Tuning a minibinder against an MmcQ/YjbR family protein

The most distinctive residue at this site is a phenylalanine on a target loop, a greasy ring on a surface otherwise rich in lysine and arginine. The target is an MmcQ/YjbR family DNA-binding protein from Bacteroidota, possibly just one domain of it, and the binder has 73 residues. All structures and binding effects here come from computation, with nothing measured.

Target: MEEQYFNEIRKRFCSNATEIEEGKMMSFEAIKYKRKVFAFFTGNKKMVFKLGKEFNPDTQDFDINVFNPYVKRAPFNGWFEVPYSAKEYWPTLTEKSLSLLKSEM

Starting binder: NEEEEIEDLVEFVQINADDPDEAFDFLEYIIERYGDRLPPESRRRARRRLRRGDTDEDLIQFVIDIAEDLAEQ

Co-folded model of the target and the binder:
């Protein structure tokens, strides 16, 4: 369910551009643009997006938090996780993180 | 397995560590998860760099070098 929807999103983005391809973020399934990862799917069944250090999750009206996959580890700055319960935002956030990456290249 | 995880980590760092702040995060991750696997000198240098907390442009190459040291173990 969660992984299937991630796979549908990843397939859609990959089919729209040759520069977008499947990949890995450590052990997680990910989406890359020109080799750089901008979104991935975690073992906690959430999507994670690179939205940048200036993005404030607290101003959003849906469940989104700073990505911190481990108990003792510092959070990854600029990466944010969104649960399946907010999956309606997954496609839009995938596009947002892709656009950010394009603007920085 | 752990060797595959380390290889994936090295590749990710080499490709994505193009921002000193992100490189700092990766260095913290490496030390937290794999610090005991690093050569002692590499671990000592990495810990010193983390204590300084500065994110100079040379940090990116430093973290790539640390990840490569880890993979060679």
């Amino acid at each position: 369910m969660e992984e299937q929807y991630f796979n549908e999103i990843r397939k859609r983005f990959c089919s729209n551009a040759t520069e977008i391809e499947e990949g890995k973020m450590m052990s997680f399934e990910a989406i890359k643009y020109k080799r750089k990862v901008f979104a991935f799917f975690t073992g906690n069944k959430k999507m994670v997006f690179k939205l940048g250090k200036e993005f404030n999750p607290d101003t959003q009206d849906f469940d989104i938090n700073v990505f911190n996959p481990y108990v003792k580890r510092a959070p990854f700055n600029g990466w944010f996780e969104v649960p399946y319960s907010a999956k309606e935002y997954w496609p839009t956030l995938t596009e947002k993180s892709l656009s950010l990456l394009k603007s920085e290249m | 397995n752990e060797e595959e995880e380390i290889e994936d980590l090295v590749e990710f760092v080499q490709i994505n560590a193009d921002d000193p702040d992100e490189a700092f995060d990766f260095l913290e991750y490496i030390i937290e998860r794999y610090g005991d696997r690093l050569p002692p000198e590499s671990r000592r240098r990495a810990r010193r760099r983390l204590r300084r907390g500065d994110t100079d442009e040379d940090l990116i190459q430093f973290v790539i070098d640390i990840a490569e040291d880890l993979a060679e173990q």

At the start, the binder's first helix lies against the target's M25, M26, R35, K36 and V37. Its second helix covers the target's M26, Y70 and that phenylalanine, F76, while acidic residues around the connecting loop pair with target lysines. Each mutant is made from the current lead and compared with it.

With F to D at position 12, predicted binding stays level. The binder's F12, on the first helix, packs against the target's M25 and V37. Aspartate seems a poor match for those nonpolar neighbors, but the mutant has no reliable pose, so the tie is hard to interpret. The starting design remains the lead.

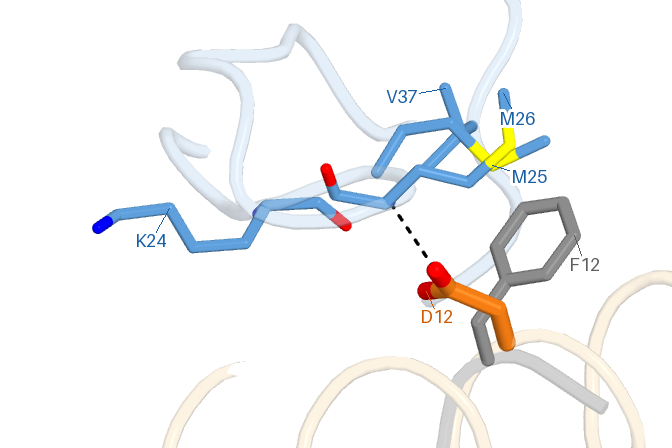
F to D at position 12 near target K24, M25, M26 and V37, with the old side chain gray, the new one orange and target residues blue. Dashes in these pictures mark polar contacts in a single prediction; the discussion ignores those that don't recur across predictions.

If N to G is made at position 16, binding is likely to be poorer. This first-helix asparagine only grazes the target's R35, K36 and V37, and the mutant cannot be placed confidently. Glycine may cost helix stability as well as those light contacts. N16 stays.

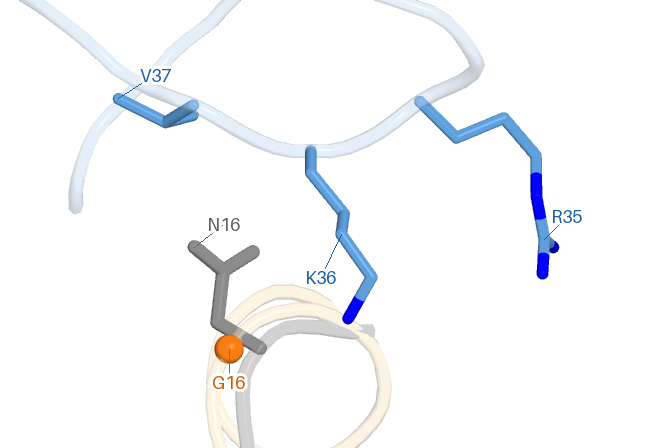
N to G at position 16, laid onto the earlier pose, near target R35, K36 and V37.

Next is E to N at position 22, probably a looser binder than the current lead. E22, on the second helix, forms a salt bridge with the target's K50. Asparagine is shorter and neutral, so losing that pair is a plausible cause, though the mutant's pose is uncertain. E22 is kept.

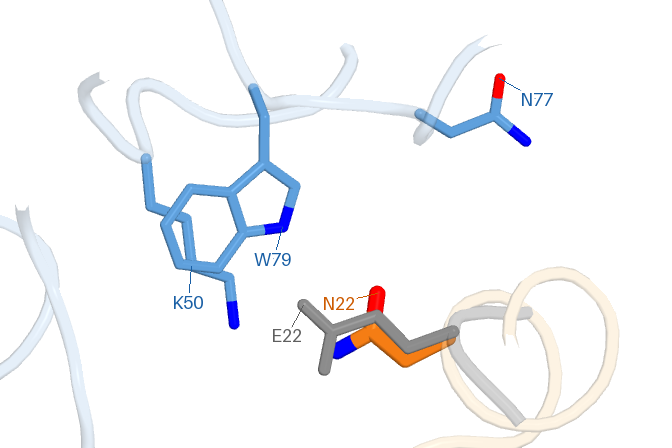
E to N at position 22, laid onto the earlier pose, near target K50, N77 and W79.

Grafting I to Y at position 15 onto the current lead greatly improves its predicted grip. The first-helix isoleucine simply packs against the target's R35 and K36. Tyrosine still packs on R35, adds a hydrogen bond to it, and comes with a backbone hydrogen bond to K36. A flat ring with a polar tip suits an arginine neighbor, which likely explains the gain. This becomes the current lead.

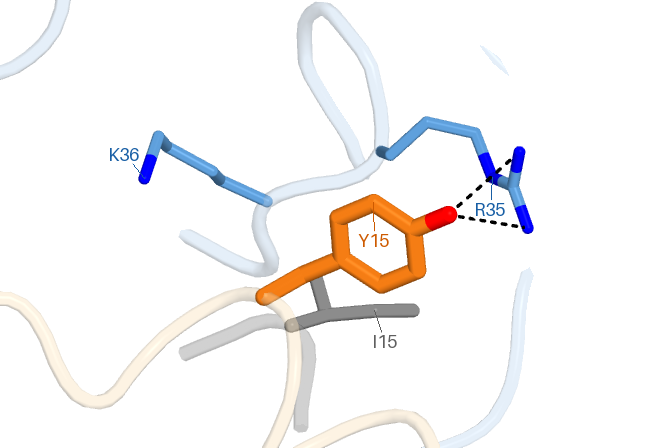
I to Y at position 15, beside target R35 and K36.

By the model's reckoning, F to D at position 12, now alongside Y15, makes a weaker binder. The aspartate touches the target's M25 and hydrogen bonds to the backbone of M26, but loses V37. Elsewhere, the binder's F26 gains contact with target M25, its L9 and N16 lose packing, and its D18 comes close to the like-charged target E104. One hydrogen bond apparently does not repay the lost nonpolar contact here, and the edit is dropped.

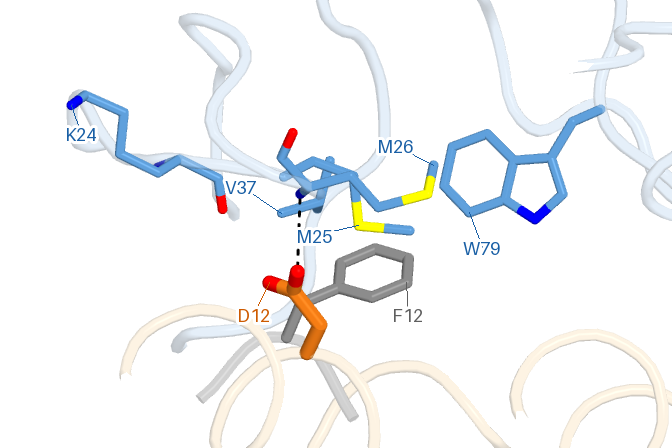
F to D at position 12, among target K24, M25, M26, V37 and W79.

As for D to N at position 19 together with E to R at position 28, the binder is predicted to end up binding far worse. D19, in the loop, just brushes the target's K53, while E28, on the second helix, pairs with the target's R73. Both edits remove negative charge facing a positive surface, but without a trustworthy pose or separate mutants, neither can be blamed. The lead is unchanged.

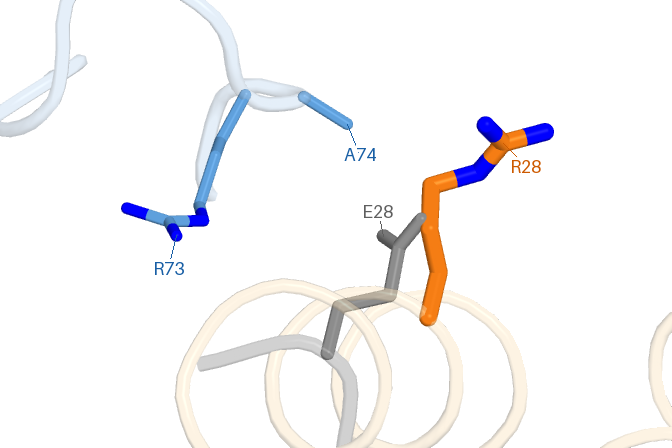
E to R at position 28, near target R73 and A74.

With E to K at position 11, predicted binding falls sharply. E11, on the first helix, bridges two target residues, K32 and R35. No dependable pose emerges, but lysine would presumably turn both attractions into repulsions. E11 stays.

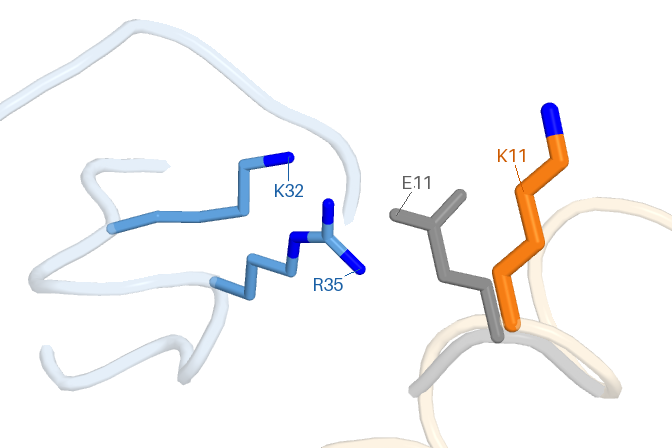
E to K at position 11, near target K32 and R35.

If F to I is made at position 26, binding is likely to be weaker. Both side chains pack from the second helix onto the target's F76, so the contacts alone don't explain it. The broader aromatic ring may simply fit better. The binder keeps F26.

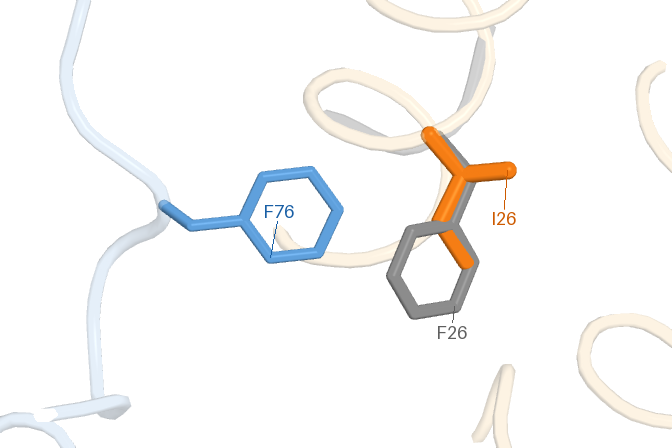
F to I at position 26, beside target F76.

Then comes Y to E at position 15, probably far looser than the current lead. Glutamate might look attractive beside the target's R35 and K36, yet the mutant finds no convincing pose. I infer that charge cannot replace the tyrosine's combination of ring packing and hydrogen bonding. Y15 stays.

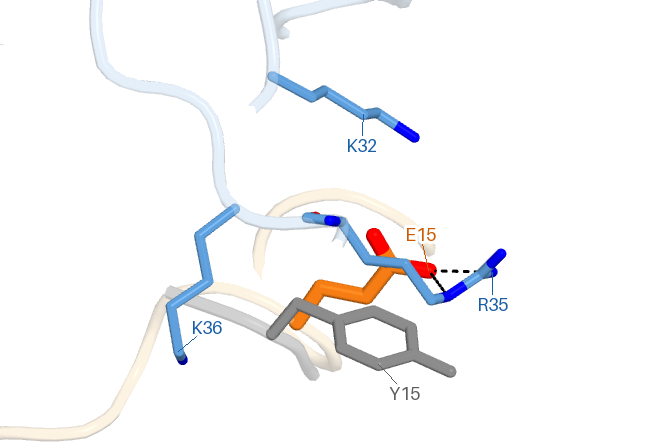
Y to E at position 15, near target K32, R35 and K36.

Putting both F to L at position 12 and E to R at position 28 into the current lead tightens its modelled grip a great deal. Leucine keeps the packing on the target's M25 and V37. Arginine gives up the salt bridge to the target's R73 and lies against Y70. The binder's D25 gains a hydrogen bond to target N77 and its F26 reaches target M25, while its L9 and Y29 lose contact with target M26 and P69, respectively. This mutant alone cannot apportion credit, and both edits go into the new lead.

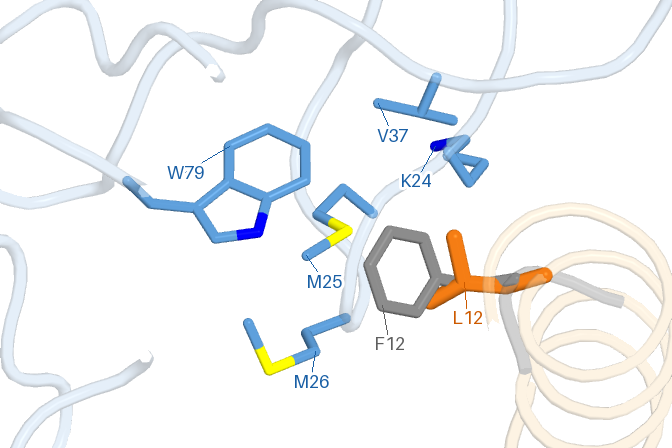
F to L at position 12, among target K24, M25, M26, V37 and W79.

The model rates I to K at position 6 a weaker binder than the current lead. Neither residue makes steady contact with the target, yet the binder's Y29 loses its packing on target F76. The effect looks indirect, perhaps through how the helices sit together. I6 is retained.

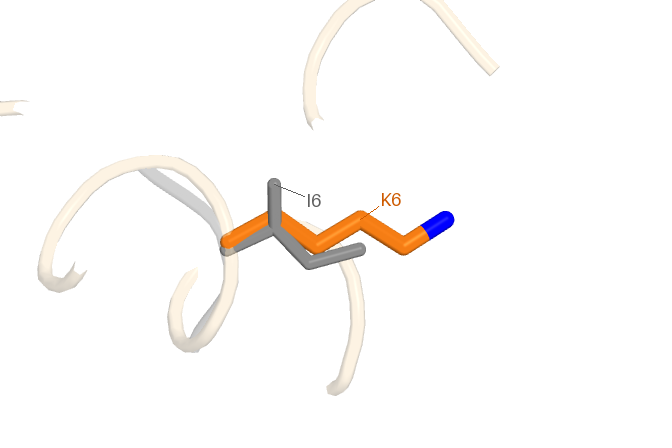
I to K at position 6, with no target residue close enough to draw.

As for R to E at position 28, the binder is expected to bind about as well as before. It trades packing on the target's Y70 for packing and a salt bridge with R73, while its own E32 stops packing on R73. Since undoing this half of the earlier pair changes little, L12 probably supplied that gain, perhaps by fitting the target's M25 and V37 more comfortably. The lead keeps R28.

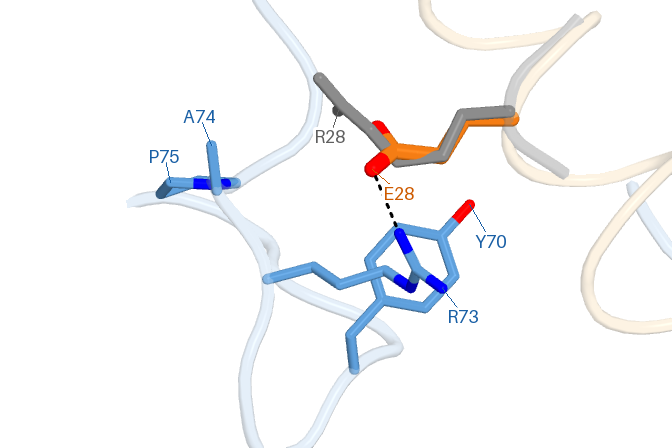
R to E at position 28, near target Y70, R73, A74 and P75.

With Y to N at position 15 and D to S at position 21, predicted binding falls. Asparagine keeps the packing on the target's R35 and the backbone hydrogen bond to K36, but loses the hydrogen bond to R35. Serine, on the second helix, swaps a salt bridge with the target's K53 for a hydrogen bond. The binder's D25 also loses a hydrogen bond to target N77. Either edit could be responsible, and neither is kept.

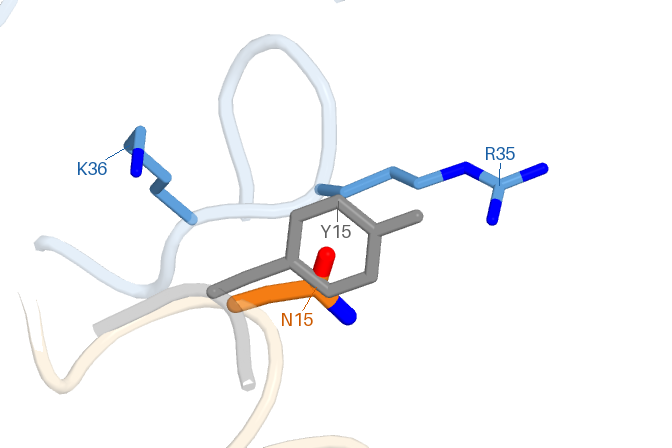
Y to N at position 15, beside target R35 and K36.

If E to A is made at position 11, binding is likely to be poorer. Alanine makes no steady contact, so the bridges to the target's K32 and R35 disappear. Together with the steeper drop for lysine, this suggests that the negative charge itself matters. E11 stays again.

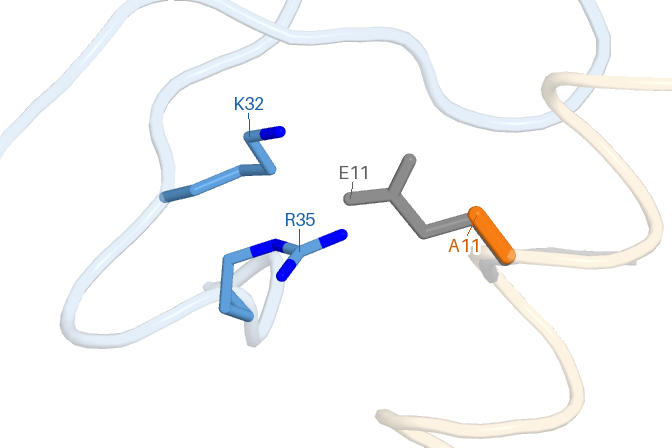
E to A at position 11, near target K32 and R35.

Now E to D at position 32, probably indistinguishable from the current lead. From the second helix, the shorter acid still touches the target's Y70 and pairs with R73, although it no longer packs along that arginine. The shortening seems tolerated, and the lead keeps E32.

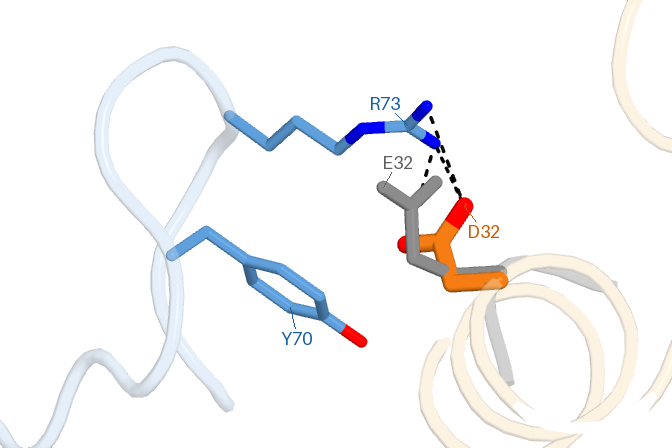
E to D at position 32, beside target Y70 and R73.

Grafting E to R at position 5 and F to I at position 26 onto the current lead loosens its predicted grip severely. E5, on the first helix, only skims the target's S27, while the binder's F26 packs on target M25 and F76. No reliable pose remains. Isoleucine was already unfavorable on an earlier lead, and added positive charge may compound that, but the arginine is never tested alone. Both are discarded.

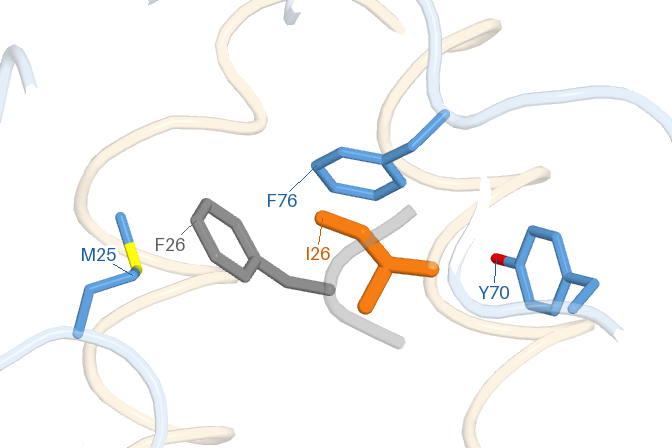
F to I at position 26, near target M25, Y70 and F76.

By the model's reckoning, E to V at position 32 gives a stronger binder. Valine gives up the salt bridge with the target's R73 but packs against both R73 and Y70. Since both acids perform alike and valine does better, this spot seems to reward nonpolar contact more than charge pairing. The edit is kept.

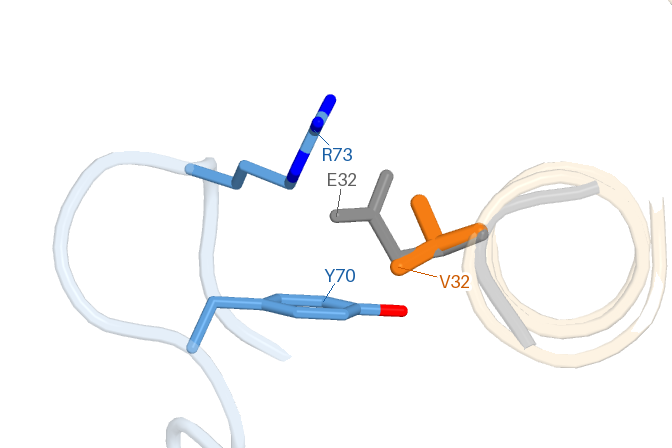
E to V at position 32, beside target Y70 and R73.

That mutant is the best overall, carrying L12, Y15, R28 and V32. It is predicted to bind far better than the starting design, with a confidently modelled interface.

Final binder: NEEEEIEDLVELVQYNADDPDEAFDFLRYIIVRYGDRLPPESRRRARRRLRRGDTDEDLIQFVIDIAEDLAEQ

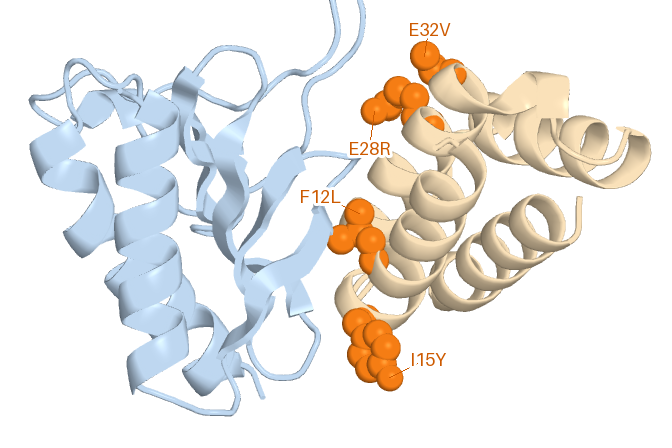
The final complex, with the target pale blue, the binder pale orange and side chains changed from the start as orange spheres.

On the binder's first helix, the predictions favor tyrosine at 15 against the target's R35 and K36, leucine at 12 against M25 and V37, and asparagine over glycine at 16. They favor glutamate at 11 for the target's K32 and R35, and at 22 for K50. The binder's D18 and D21 add further salt bridges to target lysines, though neither is tested alone.

On the second helix, they favor phenylalanine at 26 against the target's M25 and F76, and valine at 32 against Y70 and R73, while 28 accepts either arginine or glutamate. They argue against removing the acids at 11 and 22, putting aspartate at 12 or glutamate at 15, and placing lysine at 6, even though that position makes no steady target contact. Positive as this surface is, the predicted preference is for acids at particular spots and well-fitted packing between them.